The target was a GFA family protein from Gammaproteobacteria: MSSKYGGCACGSVRYKVSGNPLSVHACHCTDCQTLSGSAFGLSMLLNAADIELTRGEPGINDFTASRDRMLRHYCPDCGVALWFSSPGDSSIVAVKPGTLDDTSSLRPIAHMWVRSAQPWLQLGDDVPVFQEQPTLAELLELAKKAGFG

The starting binder was an antibody Fv: VH: DVQLQESGPSLVKPSQTLSLTCSVTGDPGRSFYWSWIRKFPGNRLEYMGFVNFAGVAKYNPSLKSRISITRDTSKNQYYLDLNSVTTEDTATYYCANGLLEYWGQGTLVTVSA VL: DIVLTQSPATLSVTPGNSVSLSCRASQSIKDDLHWYQQKSHESPRLLIKYADESVSGIPSRFSGSGSGTDFTLSINSVETEDFGMYFCQQRYDDYWTFGGGTKLEIK

Modelled complex:
């Protein structure tokens, strides 16, 4: 698989992704709306070993949102979030795929937490929709059927 | 503030393994890379290698068969093992964070019979 | 692997004068060249990143230039606290390397 490149808005932190992503999905929970400043959060799950820095180094916010402790990896200069990880286990990361240089092929394989989705969104009929959150195993199985993993 | 401190033996016999620990405080476990560097007598610096946040390591090719850099994220510690040392491995050893902005104080290791 | 050659090996200067230190890479490293200072009994200190980017807390008399293979660290009006070793360092590939260093000493 060819490498993909991305970075923050100001160019201070750049990265390269090799390997096939484990998932690309949209979360409509209110935490993801807040964290993204948008209608939902799009996340690309990736083995952490498949990400490399090509410029700079992200800072980290360690915080708790709705009882989930998370590490937000961000550009210290412009504040853009690049990826999230869990404390104590960083083997899988959630890259914010809007930070990729080429976003033209991004499509979520599932929508979750749609019970809090903004009502103007039309999600289509071609991907699974969850009122709350699927298990990680369910998400990864759906992603594998969609050609991920 | 990130603070780094090297620890380990100051004297190692030839053919043994040099083992050092880098202990990190302040903002532990947050850098993408954790590096080992050494300074030889005569003021030459040699970059030895890193381990990244995912546990992937890359090493200076001249050390590849002898070096191991590992981490224990639960202790916020990073380790250097250098096998089969000779007197040519006598140096001050430093650990440093990912962009080499913060360095430990360094620890002098002498390899001598 | 990428070799960095620094010149001169030793540079003697009277405080108040300006100096330039050279670093040449064996292949293009774009702007992924960084400058460090090391004084006696101290750890190295980052002076300039990415060839010409300033570092917080570093005096403005330090500046960098260059790209590709040829890089320069300039010290405008050298002060007595500037004496010591200067190293360039590249992070262009996964096999990071340092230059051999330039010793800046009082004339």
């Amino acid at each position: 698989m060819s490498s993909k490149y991305g970075g923050c808005a100001c160019g201070s932190v750049r990265y390269k992704v090799s390997g096939n992503p484990l998932s690309v999905h949209a979360c409509h929970c209110t935490d993801c709306q807040t964290l993204s400043g948008s209608a939902f959060g799009l996340s690309m799950l990736l083995n952490a070993a498949d990400i490399e820095l090509t410029r700079g180094e992200p800072g980290i916010n360690d915080f708790t949102a709705s009882r989930d402790r998370m590490l937000r990896h961000y550009c210290p200069d412009c504040g853009v979030a690049l990826w999230f990880s869990s404390p104590g286990d960083s083997s899988i990361v959630a890259v914010k795929p809007g930070t990729l240089d080429d976003t033209s092929s991004l499509r979520p394989i599932a929508h979750m937490w749609v019970r809090s989705a903004q009502p103007w969104l039309q999600l289509g009929d071609d991907v699974p929709v969850f009122q709350e959150q699927p298990t990680l195993a369910e998400l990864l199985e759906l992603a594998k059927k969609a050609g991920f993993g | 503030d990130v603070q780094l401190q090297e620890s380990g033996p100051s004297l190692v016999k030839p053919s043994q393994t040099l083992s050092l620990t880098c202990s990190v405080t302040g903002d532990p476990g947050r850098s993408f890379y954790w590096s080992w560097i050494r300074k030889f007598p005569g003021n030459r610096l040699e970059y030895m290698g890193f381990v990244n946040f995912a546990g992937v390591a890359k090493y200076n090719p001249s050390l590849k068969s002898r070096i191991s850099i590992t981490r224990d994220t639960s202790k916020n510690q990073y380790y250097l093992d250098l096998n089969s040392v000779t007197t040519e491995d006598t140096a001050t050893y430093y650990c440093a964070n990912g962009l080499l902005e913060y360095w430990g104080q360094g620890t002098l290791v002498t390899v001598s019979a | 692997d990428i070799v960095l050659t620094q010149s001169p090996a030793t540079l003697s200067v009277t405080p108040g004068n300006s100096v330039s230190l050279s670093c040449r890479a064996s292949q293009s490293i774009k702007d992924d060249l960084h400058w460090y200072q090391q004084k006696s009994h101290e750890s190295p200190r980052l002076l300039i990143k990415y060839a010409d980017e300033s570092v917080s807390g570093i005096p403005s008399r330090f500046s960098g230039s260059g790209s590709g293979t040829d890089f320069t660290l300039s010290i405008n009006s050298v002060e007595t606290e500037d004496f010591g070793m200067y190293f360039c360092q590249q992070r262009y590939d996964d096999y990071w390397t340092f230059g051999g260093g330039t010793k800046l000493e009082i004339k």

Binder residues are marked HC (heavy chain) or LC (light chain), and unmarked residues belong to the target. Numbering is sequential along each chain and follows no antibody scheme. All structures and outcomes described here were predicted by computation, and none was tested experimentally.

The site centred on the strands and connecting loop from Ile51 to Ile60, together with helical Ala48 and Ala49 and a patch including His73, Trp83, Ser90 and Val93. Initially, HC Phe32 lay against Leu53, Glu57 and Trp83, HC Phe53 against Ala48 and Val93, and HC Arg30 paired with Asp62. LC Asp31, LC Tyr50 and LC Glu53 gathered around Arg55.

## Candidate 1

With HC p.Tyr33Asp + HC p.Phe53Leu + LC p.Glu53Asp, the candidate scored far below its parent, the starting design. It could not be placed reliably, so its contacts were unknown. The mutations removed the rings covering Leu53, Ala48 and Val93 and shortened an acidic partner of Arg55, any of which might have been costly.

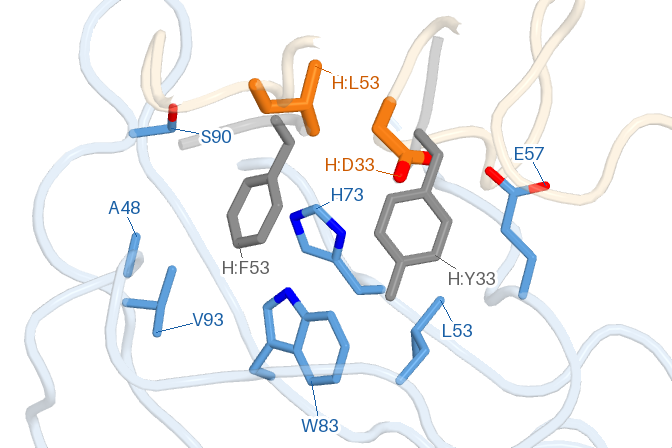
HC p.Phe53Leu + HC p.Tyr33Asp are overlaid on the parent's pose near Ala48, Leu53 and Val93, with old side chains gray, new ones orange and target residues blue. The close-ups each come from a single predicted structure, whose polar contacts are dashed; the text follows the consensus of the predictions, so the two can differ.

## Candidate 2

Predicted affinity fell with HC p.Phe32Tyr + LC p.Asp32Tyr. HC Tyr32 kept the phenylalanine's contacts, reached Pro58 and hydrogen-bonded to His73. LC Tyr32 only grazed Thr54, as the aspartate had, along with Arg55. These apparent gains did not explain the decline.

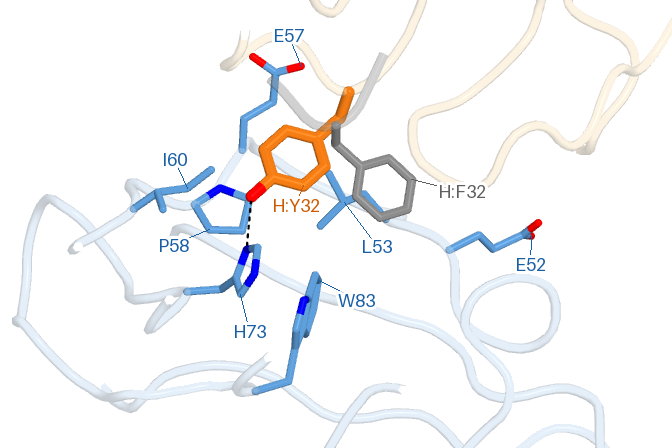
HC p.Phe32Tyr is shown among Leu53, Pro58, His73 and Trp83.

## Candidate 3

HC p.Gly29Leu + HC p.Arg30Thr + HC p.Ser31Pro + HC p.Val56Asn ranked worse than the parent. HC Thr30 stayed against Ile60 without the salt bridge to Asp62, and HC Pro31, which cannot donate a hydrogen bond, lost the serine's bond to Glu57. HC Leu29 found no steady partner, while HC Asn56 still met Ala49. The polar losses may have outweighed new packing between HC Ala54 and Ser90.

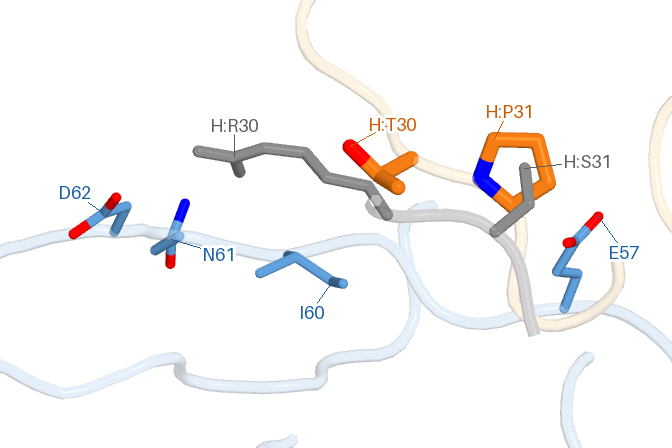
HC p.Arg30Thr + HC p.Ser31Pro appear beside Glu57, Ile60 and Asp62.

## Candidate 4

HC p.Tyr33Arg + HC p.Leu99Glu left the ranking essentially unchanged, and the parent was retained. HC Arg33 exchanged the tyrosine's packing against Leu53 for a salt bridge with Glu57, while HC Glu99 lay along Gly56 and Glu57 as the leucine had. Packing grew at Pro58 and Ser90, but HC Phe32 lost its backbone hydrogen bond to Glu57. Gains and losses perhaps cancelled.

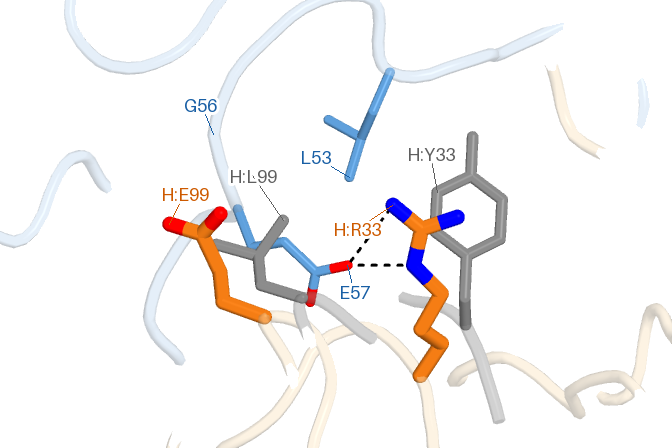
HC p.Leu99Glu + HC p.Tyr33Arg are drawn with Leu53, Gly56 and Glu57.

## Candidate 5

The combination HC p.Tyr33Arg + HC p.Leu99Glu + LC p.Lys30Glu scored about level with the parent and was not kept. The extra packing at Pro58 and Ser90 recurred, but HC Arg33 only brushed Leu53 and Glu57, suggesting that its salt bridge was not secure here. Neither residue at LC position 30 engaged the target steadily.

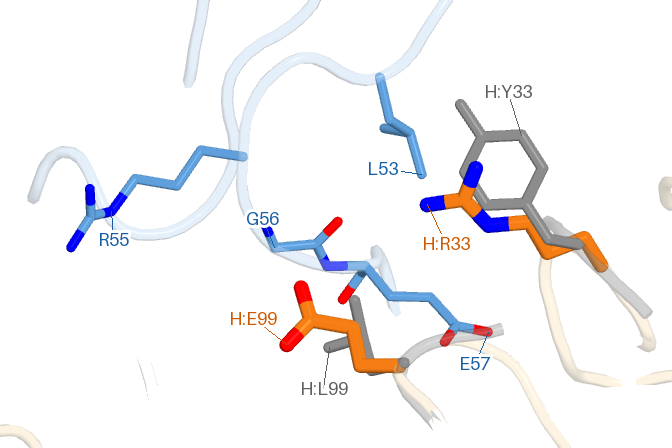
Leu53, Arg55, Gly56 and Glu57 accompany HC p.Leu99Glu + HC p.Tyr33Arg.

## Candidate 6

The modelled interface deteriorated sharply with HC p.Ala54Gly + HC p.Gly98Val + LC p.Tyr50Trp, and no dependable pose emerged. In the parent, HC Ala54 had met Ala48, HC Gly98 had skimmed Glu57, and LC Tyr50 had rested against Arg55 while hydrogen-bonding to the Gly56 backbone. Losing the tyrosine hydroxyl or crowding this loop could have been responsible.

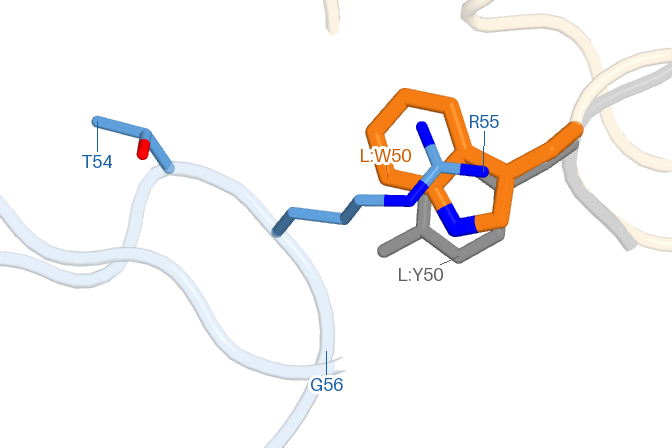
LC p.Tyr50Trp is overlaid on the parent's pose beside Thr54, Arg55 and Gly56.

## Candidate 7

HC p.Phe32Tyr + LC p.Glu53Gln scored above the parent and replaced it. HC Tyr32 preserved the phenylalanine's contacts, added packing against Pro58, Ile60 and His73, and hydrogen-bonded to His73. LC Gln53, being neutral, gave up the salt bridge to Arg55. Tyrosine plausibly fitted this partly polar patch better, although candidate 2 had carried the same HC mutation, so the accompanying LC mutation evidently mattered.

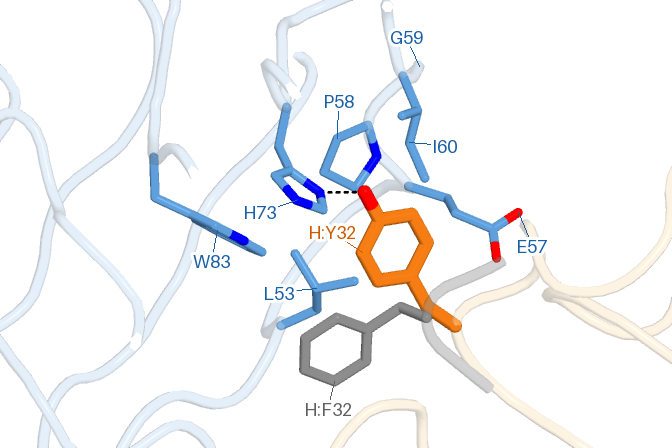
HC p.Phe32Tyr is shown with Pro58, Ile60, His73 and Trp83.

## Candidate 8

With HC p.Arg30Lys + HC p.Tyr33Arg + HC p.Leu99Glu + HC p.Glu101Ser, predicted affinity rose, and all four mutations were carried forward. HC Arg33 formed a salt bridge with Glu57, which the tyrosine had only grazed, and HC Phe53 gained packing against His73, Ser90 and Val93. HC Lys30 retained Ile60 but lost Asp62, HC Glu99 retained Glu57 but lost Gly56, and HC Tyr32 relinquished Glu57 and Ile60. HC position 101 had no steady contact before or after. Since the mutations at HC 33 and 99 had together been neutral earlier, the gain probably depended on their companions or on the new parent.

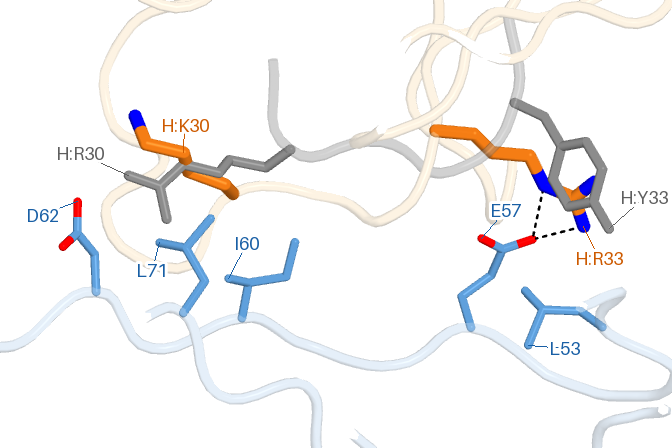
HC p.Arg30Lys + HC p.Tyr33Arg appear with Leu53, Glu57, Ile60 and Asp62.

## Candidate 9

HC p.Gly29Phe + HC p.Tyr32Gln + LC p.Asp31Leu made the modelled interaction much weaker. HC Gln32 hydrogen-bonded to His73 but lacked the ring's packing against Leu53 and Trp83. Arg55 lost its salt bridges to LC positions 31 and 32, as did Glu57 to LC Arg91. New hydrogen bonds to the target backbone, from HC Phe29 to Ile60 and HC Glu99 to Glu57, apparently could not compensate.

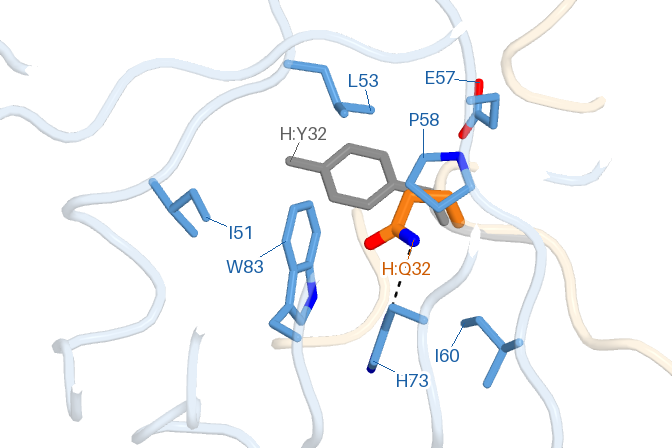
HC p.Tyr32Gln is drawn among Leu53, Pro58, His73 and Trp83.

## Candidate 10

The pair HC p.Phe53Lys + HC p.Val56Tyr ranked far worse, and its placement was uncertain. HC Phe53 had nestled among His73, Trp83, Ser90 and Val93, a largely nonpolar setting where burying a charge would probably be costly. Tyrosine might also have been too bulky where HC Val56 had met Ala49.

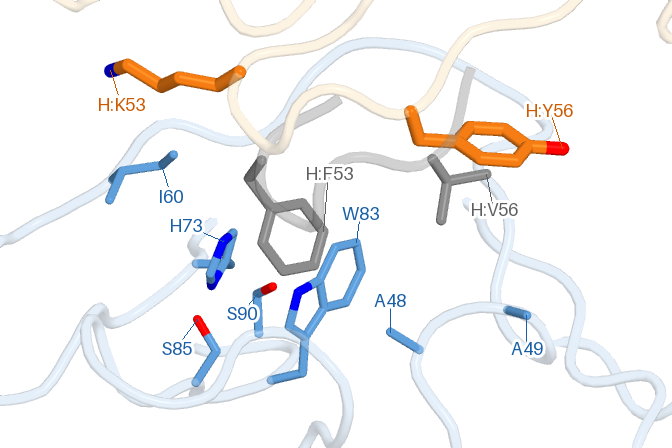
HC p.Phe53Lys + HC p.Val56Tyr are shown near Ala49, His73, Trp83 and Ser90.

## Candidate 11

After HC p.Ser31Tyr + LC p.Asp32Tyr + LC p.Tyr95His, the modelled interface improved, and this candidate became the parent. LC Tyr32 replaced a salt bridge to Arg55 with packing against that residue and a hydrogen bond to the Thr54 backbone. Aromatic rings suit arginine's flat charged group, and LC Asp31 still supplied a countercharge. HC Tyr31 merely brushed Ile60, like the serine, and LC position 95 remained without a steady partner. HC Lys30 switched from packing against Ile60 to a backbone hydrogen bond with it. LC Tyr32 was a plausible contributor, but it was not isolated and had made only glancing contact in candidate 2.

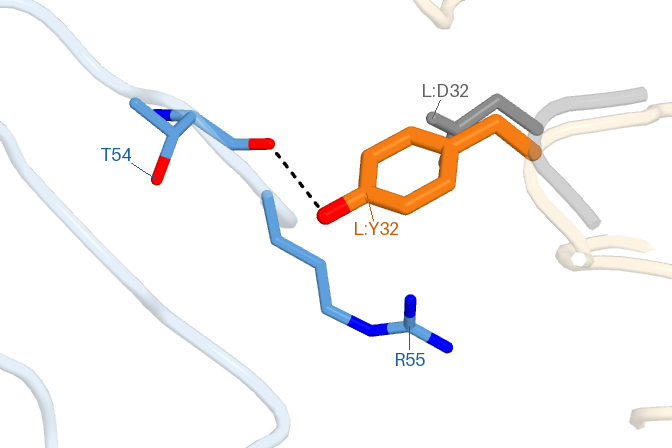
LC p.Asp32Tyr appears beside Thr54 and Arg55.

## Candidate 12

On introducing HC p.Tyr31Leu + HC p.Gly98Asn + LC p.Tyr50Thr, predicted affinity fell steeply. No trustworthy complex was obtained. Threonine was probably too short to reproduce the packing of LC Tyr50 across Arg55 and Gly56 or its hydrogen bond to the latter. The replaced HC residues had only skimmed Ile60 and Glu57, although HC Gly98 may have left little room for a side chain.

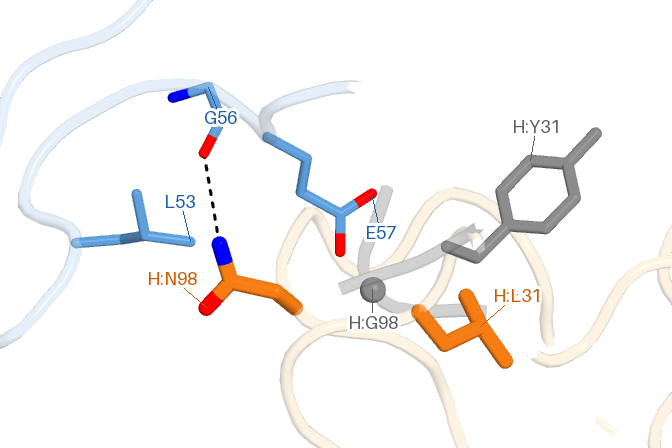
HC p.Gly98Asn + HC p.Tyr31Leu are drawn with Leu53, Gly56 and Glu57.

## Candidate 13

HC p.Phe53Leu + HC p.Ala54Leu + LC p.Asp31Asn + LC p.Tyr50Phe scored far below the parent and could not be positioned with confidence. The LC mutations preserved shape but removed the charge paired with Arg55 and the hydroxyl likely bonded to Gly56. The HC mutations reshaped the surface that had met His73, Ser90 and Val93. Their separate costs were unresolved.

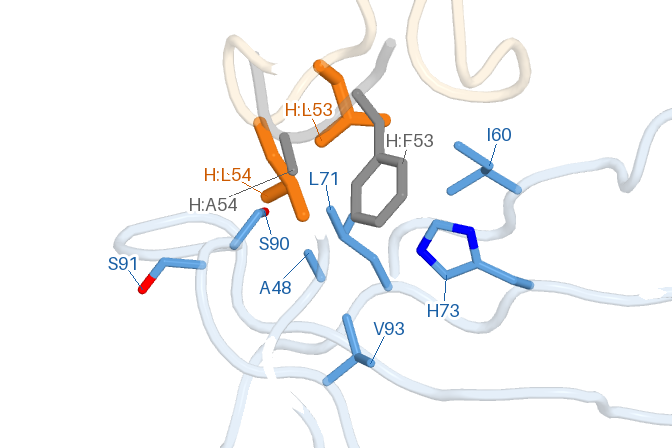
HC p.Phe53Leu + HC p.Ala54Leu are overlaid on the parent's pose near His73, Ser90 and Val93.

## Candidate 14

With HC p.Tyr32Phe + HC p.Lys58Tyr + HC p.Glu99Leu + LC p.Tyr32Ser, the modelled interaction got much weaker. HC Phe32 and HC Leu99 maintained or extended packing around Glu57. However, HC Tyr58 lost the lysine's salt bridge to Glu52, LC Ser32 no longer held Thr54 or Arg55, and LC Arg91 lost its pairing with Glu57. These losses offered the likeliest explanation.

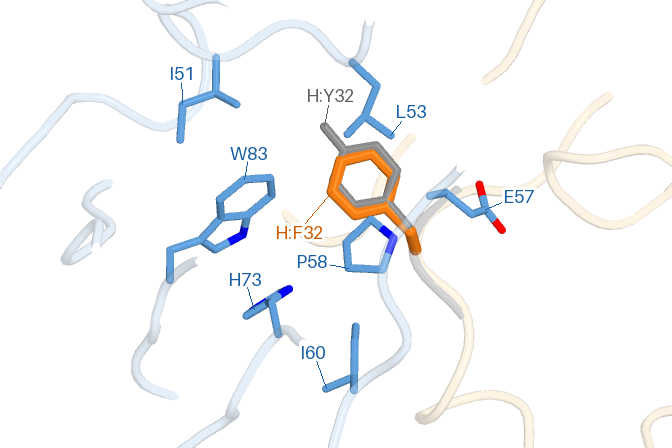
HC p.Tyr32Phe is shown among Leu53, Glu57, Pro58 and Trp83.

## Candidate 15

HC p.Gly29Leu + HC p.Tyr32Phe ranked far worse than the parent. HC Phe32 kept the tyrosine's packing against Leu53, Pro58 and Trp83, HC Leu29 extended the glycine's faint contact with Ile60 to Asp62, Arg69 and Leu71, and HC Glu99 settled against Glu57. The contacts did not account for the drop, though each mutation had appeared in an earlier unfavourable candidate.

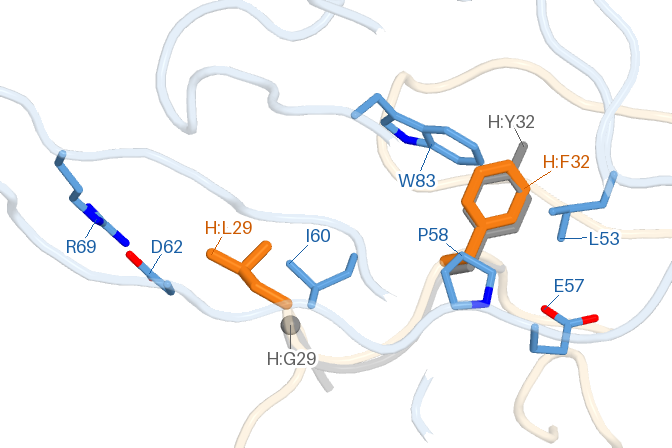
HC p.Tyr32Phe + HC p.Gly29Leu appear with Leu53, Pro58, Ile60 and Trp83.

## The resulting design

Candidate 11 was the best overall and ranked far better than the start. It combined the mutations of candidates 7, 8 and 11 in a confidently predicted interface.

Its sequence was: VH: DVQLQESGPSLVKPSQTLSLTCSVTGDPGKYYRWSWIRKFPGNRLEYMGFVNFAGVAKYNPSLKSRISITRDTSKNQYYLDLNSVTTEDTATYYCANGELSYWGQGTLVTVSA VL: DIVLTQSPATLSVTPGNSVSLSCRASQSIKDYLHWYQQKSHESPRLLIKYADQSVSGIPSRFSGSGSGTDFTLSINSVETEDFGMYFCQQRYDDHWTFGGGTKLEIK

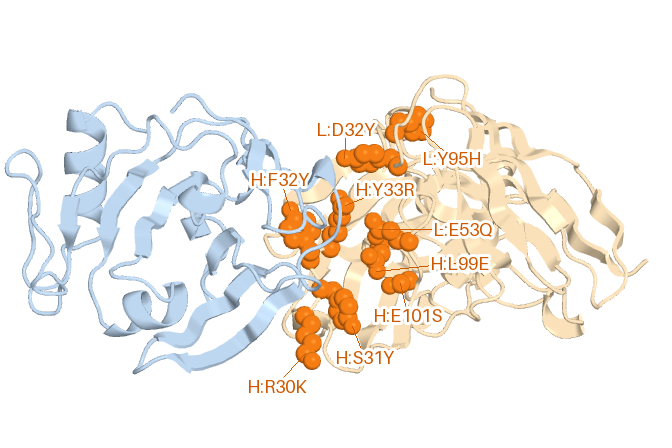
The whole final complex shows the target in pale blue and the binder in pale orange, with side chains differing from the start as orange spheres.

The predictions favoured aromatic packing bordered by complementary charges. Tyrosine at HC 32 covered Leu53, Pro58 and Trp83, and phenylalanine at HC 53 covered His73, Ser90 and Val93, with compact HC Ala54 and HC Val56 alongside. Arg55 was best served by an acid at LC 31 and tyrosines at LC 32 and LC 50, which also hydrogen-bonded to the neighbouring target backbone. Basic side chains answered the target's acids, HC Arg33 and LC Arg91 at Glu57 and HC Lys58 at Glu52, while HC Lys30 contributed through its backbone.

The predictions disfavoured candidates that replaced these rings, neutralised LC Asp31, or enlarged HC Gly29 or HC Gly98. Because every candidate carried several mutations, these preferences applied more securely to the combinations than to any single position.